# Substitutions in a minibinder against an ECF sigma factor

Our target is the RNA polymerase sigma-70 factor, ECF subfamily, from a Clostridiales bacterium.

Here is its sequence, which may cover just one domain: MTNQAFTEAVIRMTPTLYRIARGQLLIEADQQDAVQEAIRRSWEKRNSLKNERYLQTWVIRILLNVCHDIQRHGKREFPIEELPEQQQEAPDYIDLRDALFRLQEKERVPVILHYVEGYDVKHVAEILKIPVNSVKTRLMRARAHLRDILNEEALEDNETK

And here is the minibinder we start from: SLYEKFQKKAKKNGIPPIPLDPEAGNRFLRVLKSLKNPADFEKFAAAVEAAATDPSAEYVRVRAPPEGADEEETVLVPRMSRKRLLIYWMEARA

Co-folded model of the target and the binder:
């Protein structure tokens, strides 16, 4: 495909990339860095993409790898009080998003793709390169953990005694 | 039916069963299934909270379109926390 067509397609998917990064990374600066790095890697490796109909799936996979790298190497060397106070409260799905950060990545990513981005289980399996049954199992375990997390938070929100 | 299947799963998973009769429960579940993303869920949850004007009522009446419907219907929603409603939504979408 042409370089212009590639660039236009990646620009069109940028909102999706930010929503995924927002579910994976707490800090907005890290979210922006992840999306920019994913776009950069996608451009560098664009000739590796054999079938252009898989472009979005392929770019999302690169983004997930970048988010994983940031999570693994994103250890902070400065005090938390010096972090920029930036996060405007995300008005939508705060309860789900907060709970997502308590899941293991293996469970969190399928939830983001399925519940936040709306991909059906078959498409999630294509993106993650795992069997459909594995996606179903991960989602089942994720729901069980999310139930525990959300129930615990509901008890904490209510007055004790 | 959708209601019976859901109530079986809820019991198996330790989720309180929906305290509605099968017809009302089916309608409630079809509305939950129509919510495709967290933004849709939050709009519905806000509508439930806005309609919950009587603290003694066991149910809230909300206008919402069931899955596949173009028109809104009156849906009974059991009084519950937003977090409990989120759990039901995620399970209905399972």
């Amino acid at each position: 495909m042409t370089n212009q067509a590639f660039t236009e397609a990646v620009i069109r998917m940028t909102p999706t990339l930010y929503r995924i990064a927002r579910g994976q990374l707490l800090i907005e600066a890290d979210q922006q860095d992840a999306v920019q790095e994913a776009i950069r890697r996608s451009w560098e490796k664009r000739n590796s993409l054999k079938n252009e109909r898989y472009l979005q799936t392929w770019v999302i996979r690169i983004l997930l790898n970048v988010c994983h790298d940031i999570q693994r190497h994103g250890k902070r060397e400065f005090p938390i009080e010096e972090l920029p106070e930036q996060q405007q409260e995300a008005p939508d799905y705060i309860d789900l998003r907060d709970a997502l950060f308590r899941l293991q990545e293996k469970e969190r990513v399928p939830v983001i793709l399925h519940y936040v981005e709306g991909y059906d289980v078959k498409h999630v399996a294509e993106i993650l390169k795992i069997p459909v049954n594995s996606v179903k199992t991960r989602l089942m375990r994720a729901r069980a953990h999310l139930r525990d997390i959300l129930n615990e938070e509901a008890l904490e929100d209510n007055e004790t005694k | 039916s959708l209601y019976e299947k859901f109530q079986k799963k809820a019991k198996k998973n330790g989720i309180p069963p929906i305290p509605l009769d099968p017809e009302a429960g089916n309608r409630f579940l079809r509305v939950l299934k129509s919510l495709k993303n967290p933004a849709d869920f939050e709009k519905f949850a806000a509508a439930v909270e806005a309609a919950a004007t009587d603290p003694s009522a066991e149910y809230v009446r909300v206008r919402a379109p069931p899955e596949g419907a173009d028109e809104e219907e009156t849906v009974l929603v059991p009084r519950m926390s937003r977090k409990r409603l989120l759990i039901y939504w995620m399970e209905a979408r399972a």

Nothing here is measured in a lab: the structures are computed, and each effect is judged from a model's assessment of the interface.

## 1. Met90Ile

The predicted affinity of the Met90Ile mutant comes out ahead of the starting design. In the binder's fourth helix, Met90 lies against the target's Leu96, Tyr115, Arg143 and Leu146, with a backbone hydrogen bond to Tyr115. Isoleucine keeps all of this except Leu96, while the binder's Lys83 and Glu91 lose salt bridges to the target's Glu153 and Arg143, respectively. The contacts, then, don't explain the gain. We carry Ile90 forward in the running best.

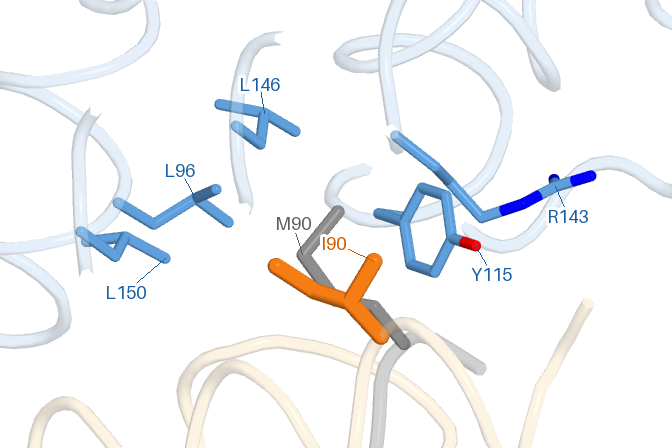
Met90Ile beside the target's Leu96, Tyr115, Arg143 and Leu146, with the old side chain in gray, the new one in orange and target residues in blue. In every panel, a dashed line is a polar contact in that particular model; a bond that most other predictions lack is treated as absent in the text.

## 2. Pro38Gln

With Pro38Gln, the binder is predicted to hold more tightly than the running best. The proline, in the binder's third helix, touches the target's Tyr93, Leu96 and Val116. Glutamine lets go of Leu96, but its backbone now hydrogen bonds to the target's backbone at Tyr115 and Val116. Proline has no amide hydrogen and restricts the chain, so replacing it plausibly allows this pairing.

Elsewhere, the binder's Asn37 meets the target's Glu117, its Arg93 hydrogen bonds to the target's His114, and its Lys83 regains the bridge to Glu153. We keep Gln38 alongside Ile90.

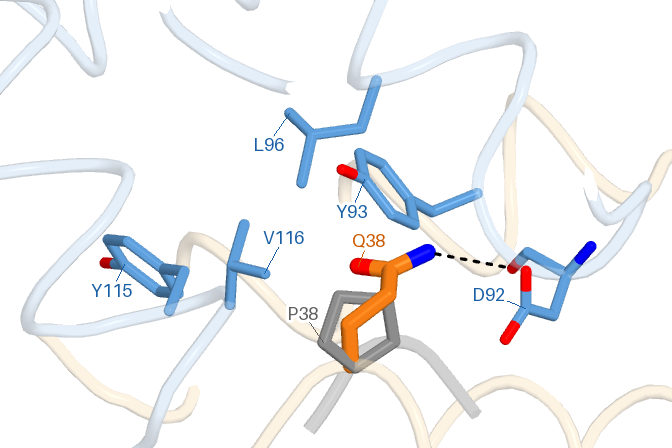
Pro38Gln with the target's Tyr93, Leu96, Tyr115 and Val116.

## 3. Leu86Ala

What Leu86Ala does to predicted binding is weaken it. From the binder's fourth helix, Leu86 reaches a hydrophobic patch formed by the target's Leu96 and Leu150. Alanine only grazes Leu150, so its methyl group is probably too small to cover the patch. Leucine stays.

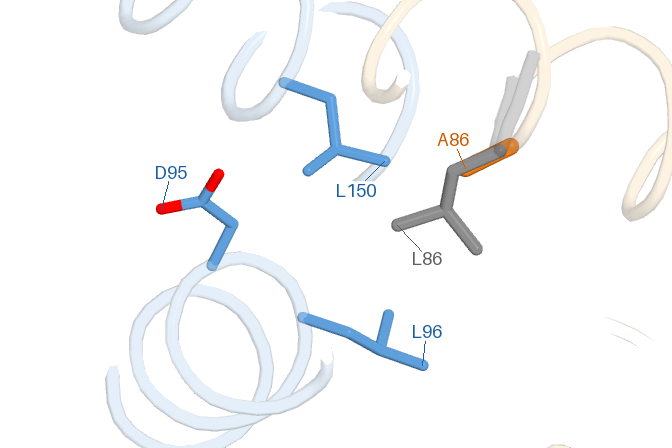
Leu86Ala with the target's Asp95, Leu96 and Leu150.

## 4. Gln38Lys

Set against the running best, the Gln38Lys mutant comes out about even in modelled affinity. On the target, lysine trades Tyr93 for Asp92 and Leu96 and still rests against Val116. It keeps the backbone pairing with Tyr115, loses that with Val116, and adds a hydrogen bond to the backbone of Ile94. The binder's Arg93 also loses its bond to the backbone of the target's His114. Gains and losses seem to cancel, and we stay with glutamine.

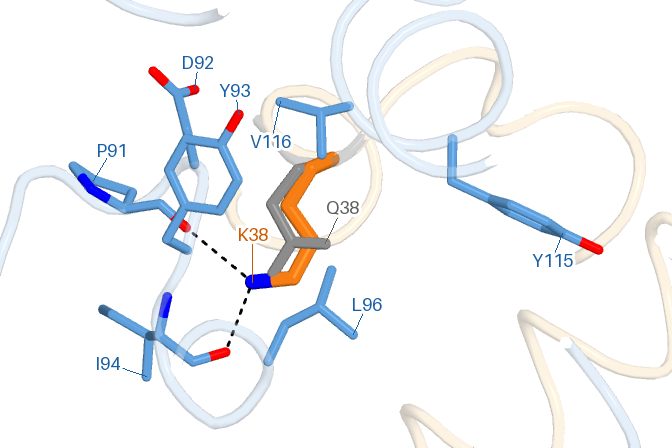
Gln38Lys among the target's Asp92, Tyr93, Ile94, Leu96, Tyr115 and Val116.

## 5. Lys83Arg

With Lys83Arg, we expect binding roughly on par with the running best. Lys83, in the binder's fourth helix, lies against the target's Asp95, Glu153 and Ala154 and forms salt bridges with Glu153 and Asp157. Arginine keeps the bridges, exchanging Asp95 for the target's Ile94 and Leu150. The binder's Arg82 and Arg84 also pick up the target's Tyr93 and Asn151, respectively, to no clear benefit. Either positive side chain appears to suit this acidic patch, and lysine remains.

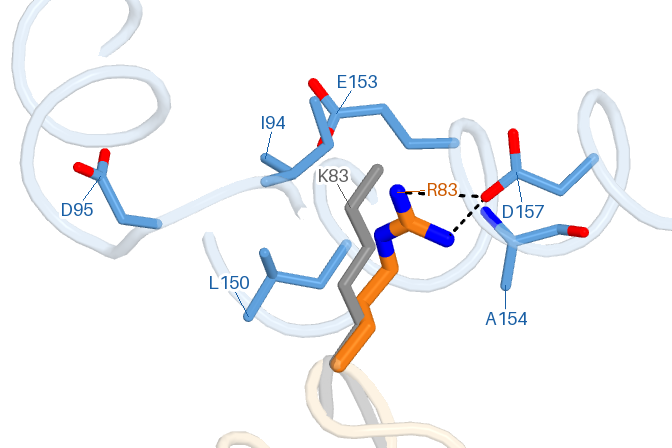
Lys83Arg with the target's Ile94, Asp95, Leu150, Glu153, Ala154 and Asp157.

## 6. Asn37Leu

What Asn37Leu does to computed binding is weaken it sharply. This binder loop position touches the target's Glu117 with either side chain, and the only loss is the packing of the binder's Lys83 against the target's Glu153. That hardly explains so large a drop. Perhaps leucine is a poor neighbor for a carboxylate, or asparagine supports the loop's shape. We keep asparagine.

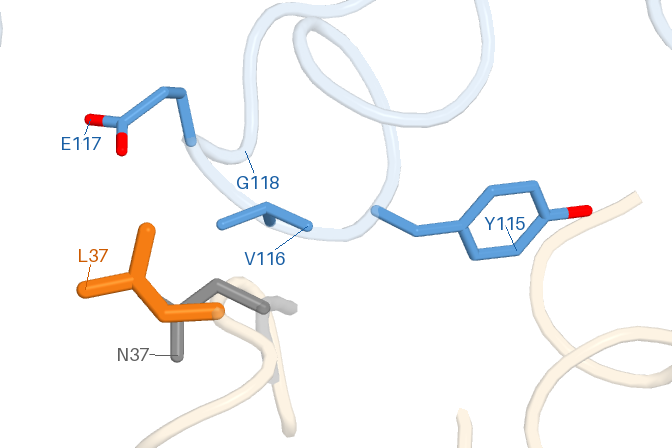
Asn37Leu near the target's Val116, Glu117 and Gly118.

## 7. Ile87Leu

The predicted affinity of the Ile87Leu mutant comes out about level with the running best. Ile87, in the binder's fourth helix, touches the target's Leu150, whereas leucine leans on the target's Arg147. This looks like an even trade between hydrophobic side chains of the same size, and we don't carry it forward.

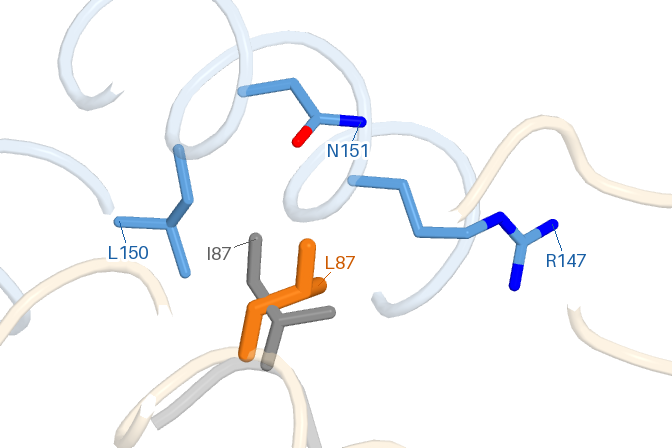
Ile87Leu with the target's Arg147, Leu150 and Asn151.

## 8. Ile90Met

Ile90Met restores the original residue, and the binder is modelled as about as tight as the running best. Methionine keeps the packing and backbone hydrogen bond with the target's Tyr115, and touches Leu146 in place of Arg143. The binder's Lys83 shifts from the target's Ala154 to Leu150, and its Ile87 gains the target's Arg147.

Notice that isoleucine's earlier advantage doesn't show now that the binder has Gln38, so it may depend on context. The running best keeps Ile90.

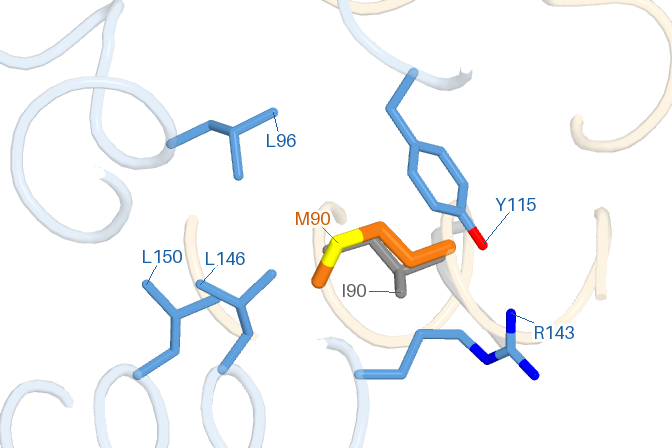
Ile90Met with the target's Tyr115, Arg143 and Leu146.

## 9. Ile87Tyr

The predicted effect of Ile87Tyr is to weaken binding. Tyrosine keeps isoleucine's contact with the target's Leu150 and adds Arg147. But the binder's Glu91 loses its salt bridge to that same arginine, and its Arg93 loses a hydrogen bond to the target's His114. The bulky ring may be disturbing polar interactions worth more than the packing it adds. Isoleucine stays.

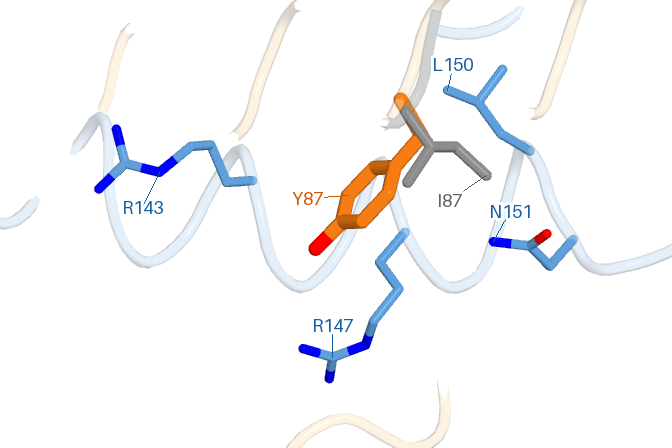
Ile87Tyr with the target's Arg143, Arg147, Leu150 and Asn151.

## 10. Trp89Val

In computed affinity, the Trp89Val mutant comes out far behind the running best. Trp89, in the binder's fourth helix, rests against the target's Tyr115, while valine finds no lasting contact with the target. The binder's Arg93 again loses a hydrogen bond to His114, although its Arg82 gains the target's Asp95. Reaching Tyr115 from here probably takes a large side chain such as the indole, which we keep.

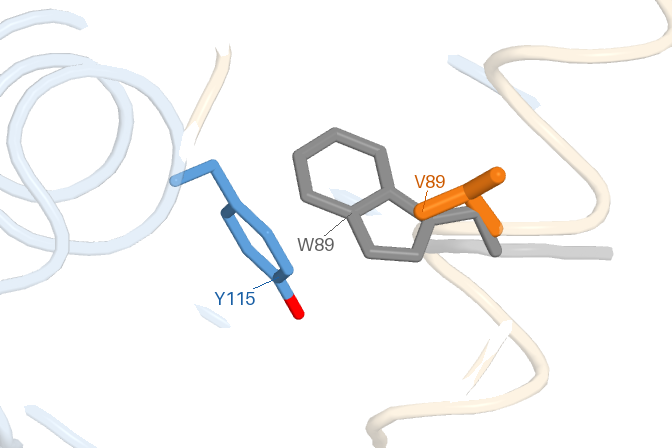
Trp89Val beside the target's Tyr115.

## 11. Glu91Phe

With Glu91Phe, the binder is predicted to be much looser than the running best. Glu91, in the binder's fourth helix, lies along the target's Arg147 and forms a salt bridge with it. The mutant cannot be placed reliably on the target, so we can't read its contacts. A reasonable guess is that this basic region needs the negative charge that phenylalanine removes. Glutamate stays.

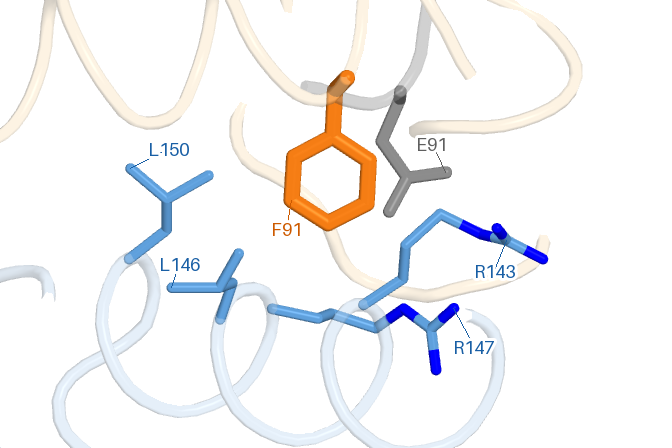
Glu91Phe with the target's Arg143, Leu146, Arg147 and Leu150.

## 12. Lys83His

What Lys83His does to modelled binding is weaken it greatly. Lysine bridges to the target's Glu153 and Asp157, but with histidine the arrangement of the complex is too uncertain to describe. Histidine is shorter than lysine or arginine and mostly uncharged at neutral pH, so it probably serves those carboxylates poorly. We keep lysine.

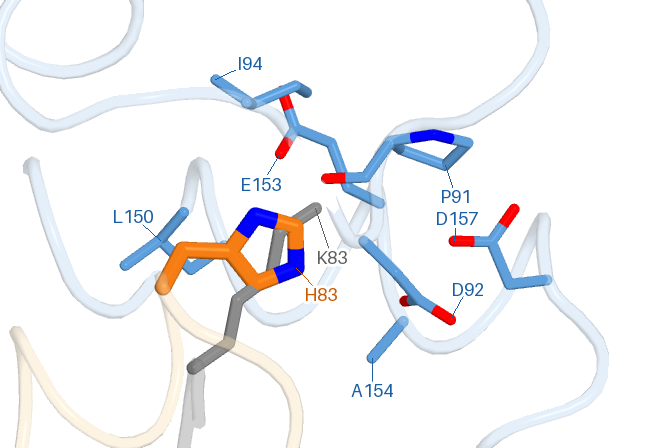
Lys83His with the target's Leu150, Glu153, Ala154 and Asp157.

## 13. Leu86Phe

The expected affinity of the Leu86Phe mutant falls behind the running best. Like leucine, phenylalanine touches the target's Leu96 and Leu150. The binder's Ile90 gains the target's Leu146, while its Arg93 loses the hydrogen bond to the backbone of His114. Taken together with alanine, this suggests a site that is particular about size and shape, and leucine keeps its place.

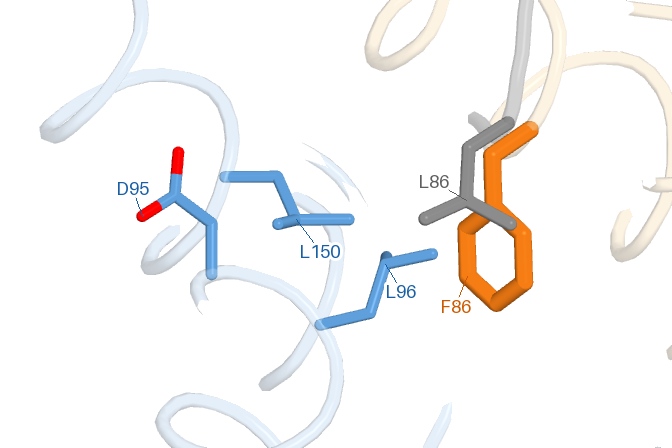
Leu86Phe with the target's Asp95, Leu96 and Leu150.

## 14. Gln38Gly

Gln38Gly gives a binder predicted to be far looser than the running best. Glycine preserves the backbone hydrogen bonds with the target's Tyr115 and Val116, but the packing against Tyr93 and Val116 disappears. Farther off, the binder's Lys83 loses the target's Ala154 and its bridge to Asp157, and the binder's Arg93 loses its bond to the His114 backbone.

So backbone pairing alone seems insufficient. Glutamine and lysine both offer a long side chain for packing, and glycine may also make the helix too flexible. Glutamine stays.

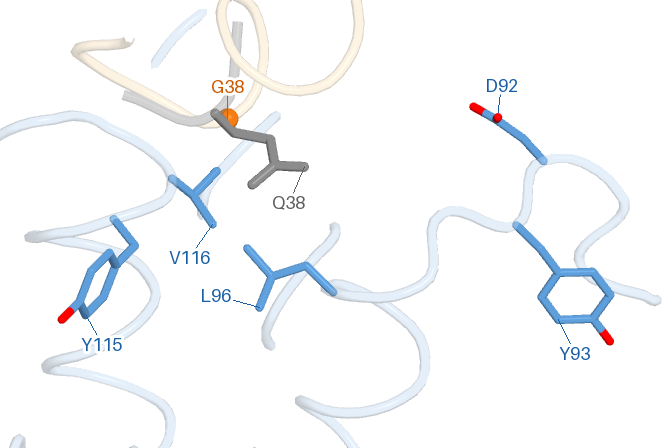
Gln38Gly with the target's Tyr93, Tyr115 and Val116.

## 15. Lys83Leu

What Lys83Leu does to predicted binding is weaken it severely. We get no trustworthy placement for this mutant, but leucine cannot make lysine's salt bridges to the target's Glu153 and Asp157. With arginine tolerated and histidine not, the likeliest reading is that this position needs a positive charge on a long side chain. Lysine remains.

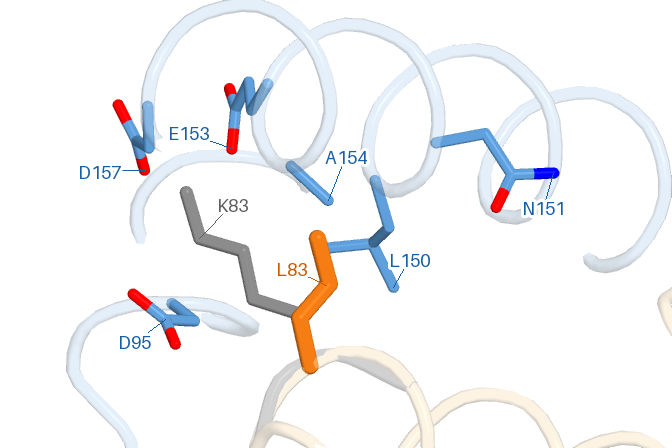
Lys83Leu laid onto the earlier design's pose, with the target's Asp95, Glu153, Ala154 and Asp157.

## 16. Asn13Gln

The modelled affinity of the Asn13Gln mutant comes out about even with the running best. From the binder's first helix, either amide rests against the target's Arg147. The extra methylene apparently changes little, and we keep asparagine.

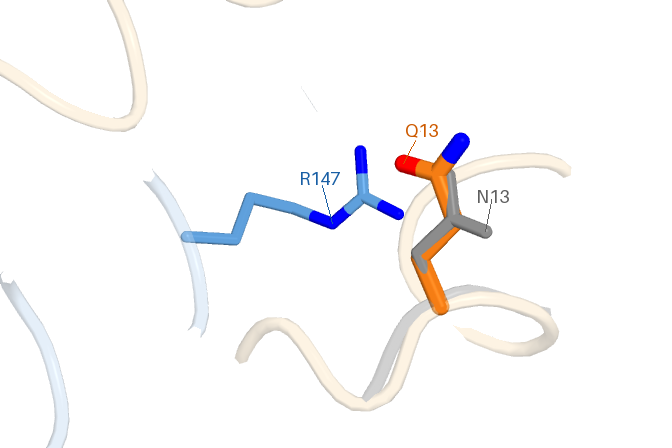
Asn13Gln beside the target's Arg147.

## What this target wants from a binder

The best design overall is Pro38Gln/Met90Ile. It is predicted to bind far better than the starting design, and its interface is modelled with confidence.

Here is its sequence: SLYEKFQKKAKKNGIPPIPLDPEAGNRFLRVLKSLKNQADFEKFAAAVEAAATDPSAEYVRVRAPPEGADEEETVLVPRMSRKRLLIYWIEARA

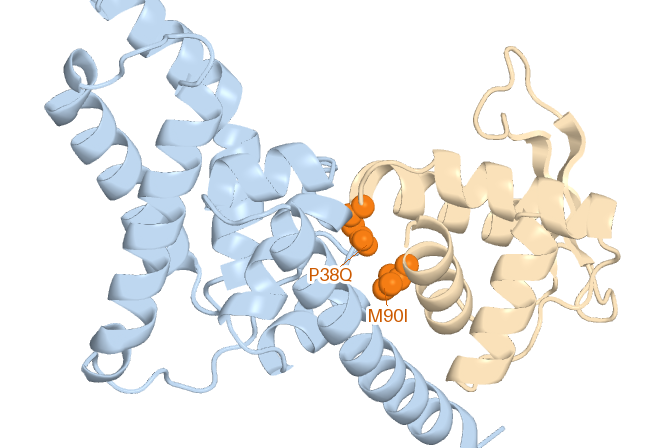
The whole final complex, with the target in pale blue, the binder in pale orange and the side chains of Pro38Gln/Met90Ile as orange spheres.

So what do the predictions favor? Much of the interface rests on the binder's fourth helix, where they favor complementary charges: lysine or arginine at 83 for the target's Glu153 and Asp157, and glutamate at 91 for its Arg147. Between those positions, they favor hydrophobic side chains of a fitting size. That means leucine at 86 against the target's Leu96 and Leu150, isoleucine or leucine at 87, and tryptophan at 89 against its Tyr115. Position 90 takes isoleucine, or methionine about equally once Gln38 is present.

Outside that helix, they favor glutamine or lysine at binder position 38, combining side-chain packing with backbone pairing around the target's Tyr115 and Val116. They prefer asparagine to leucine at 37 and accept either amide at 13.

The binder changes to avoid most are losing the charge at 83 or 91, shrinking Trp89, and placing glycine at 38 or leucine at 37. Proline at 38, alanine or phenylalanine at 86, and tyrosine at 87 carry smaller but clear predicted costs.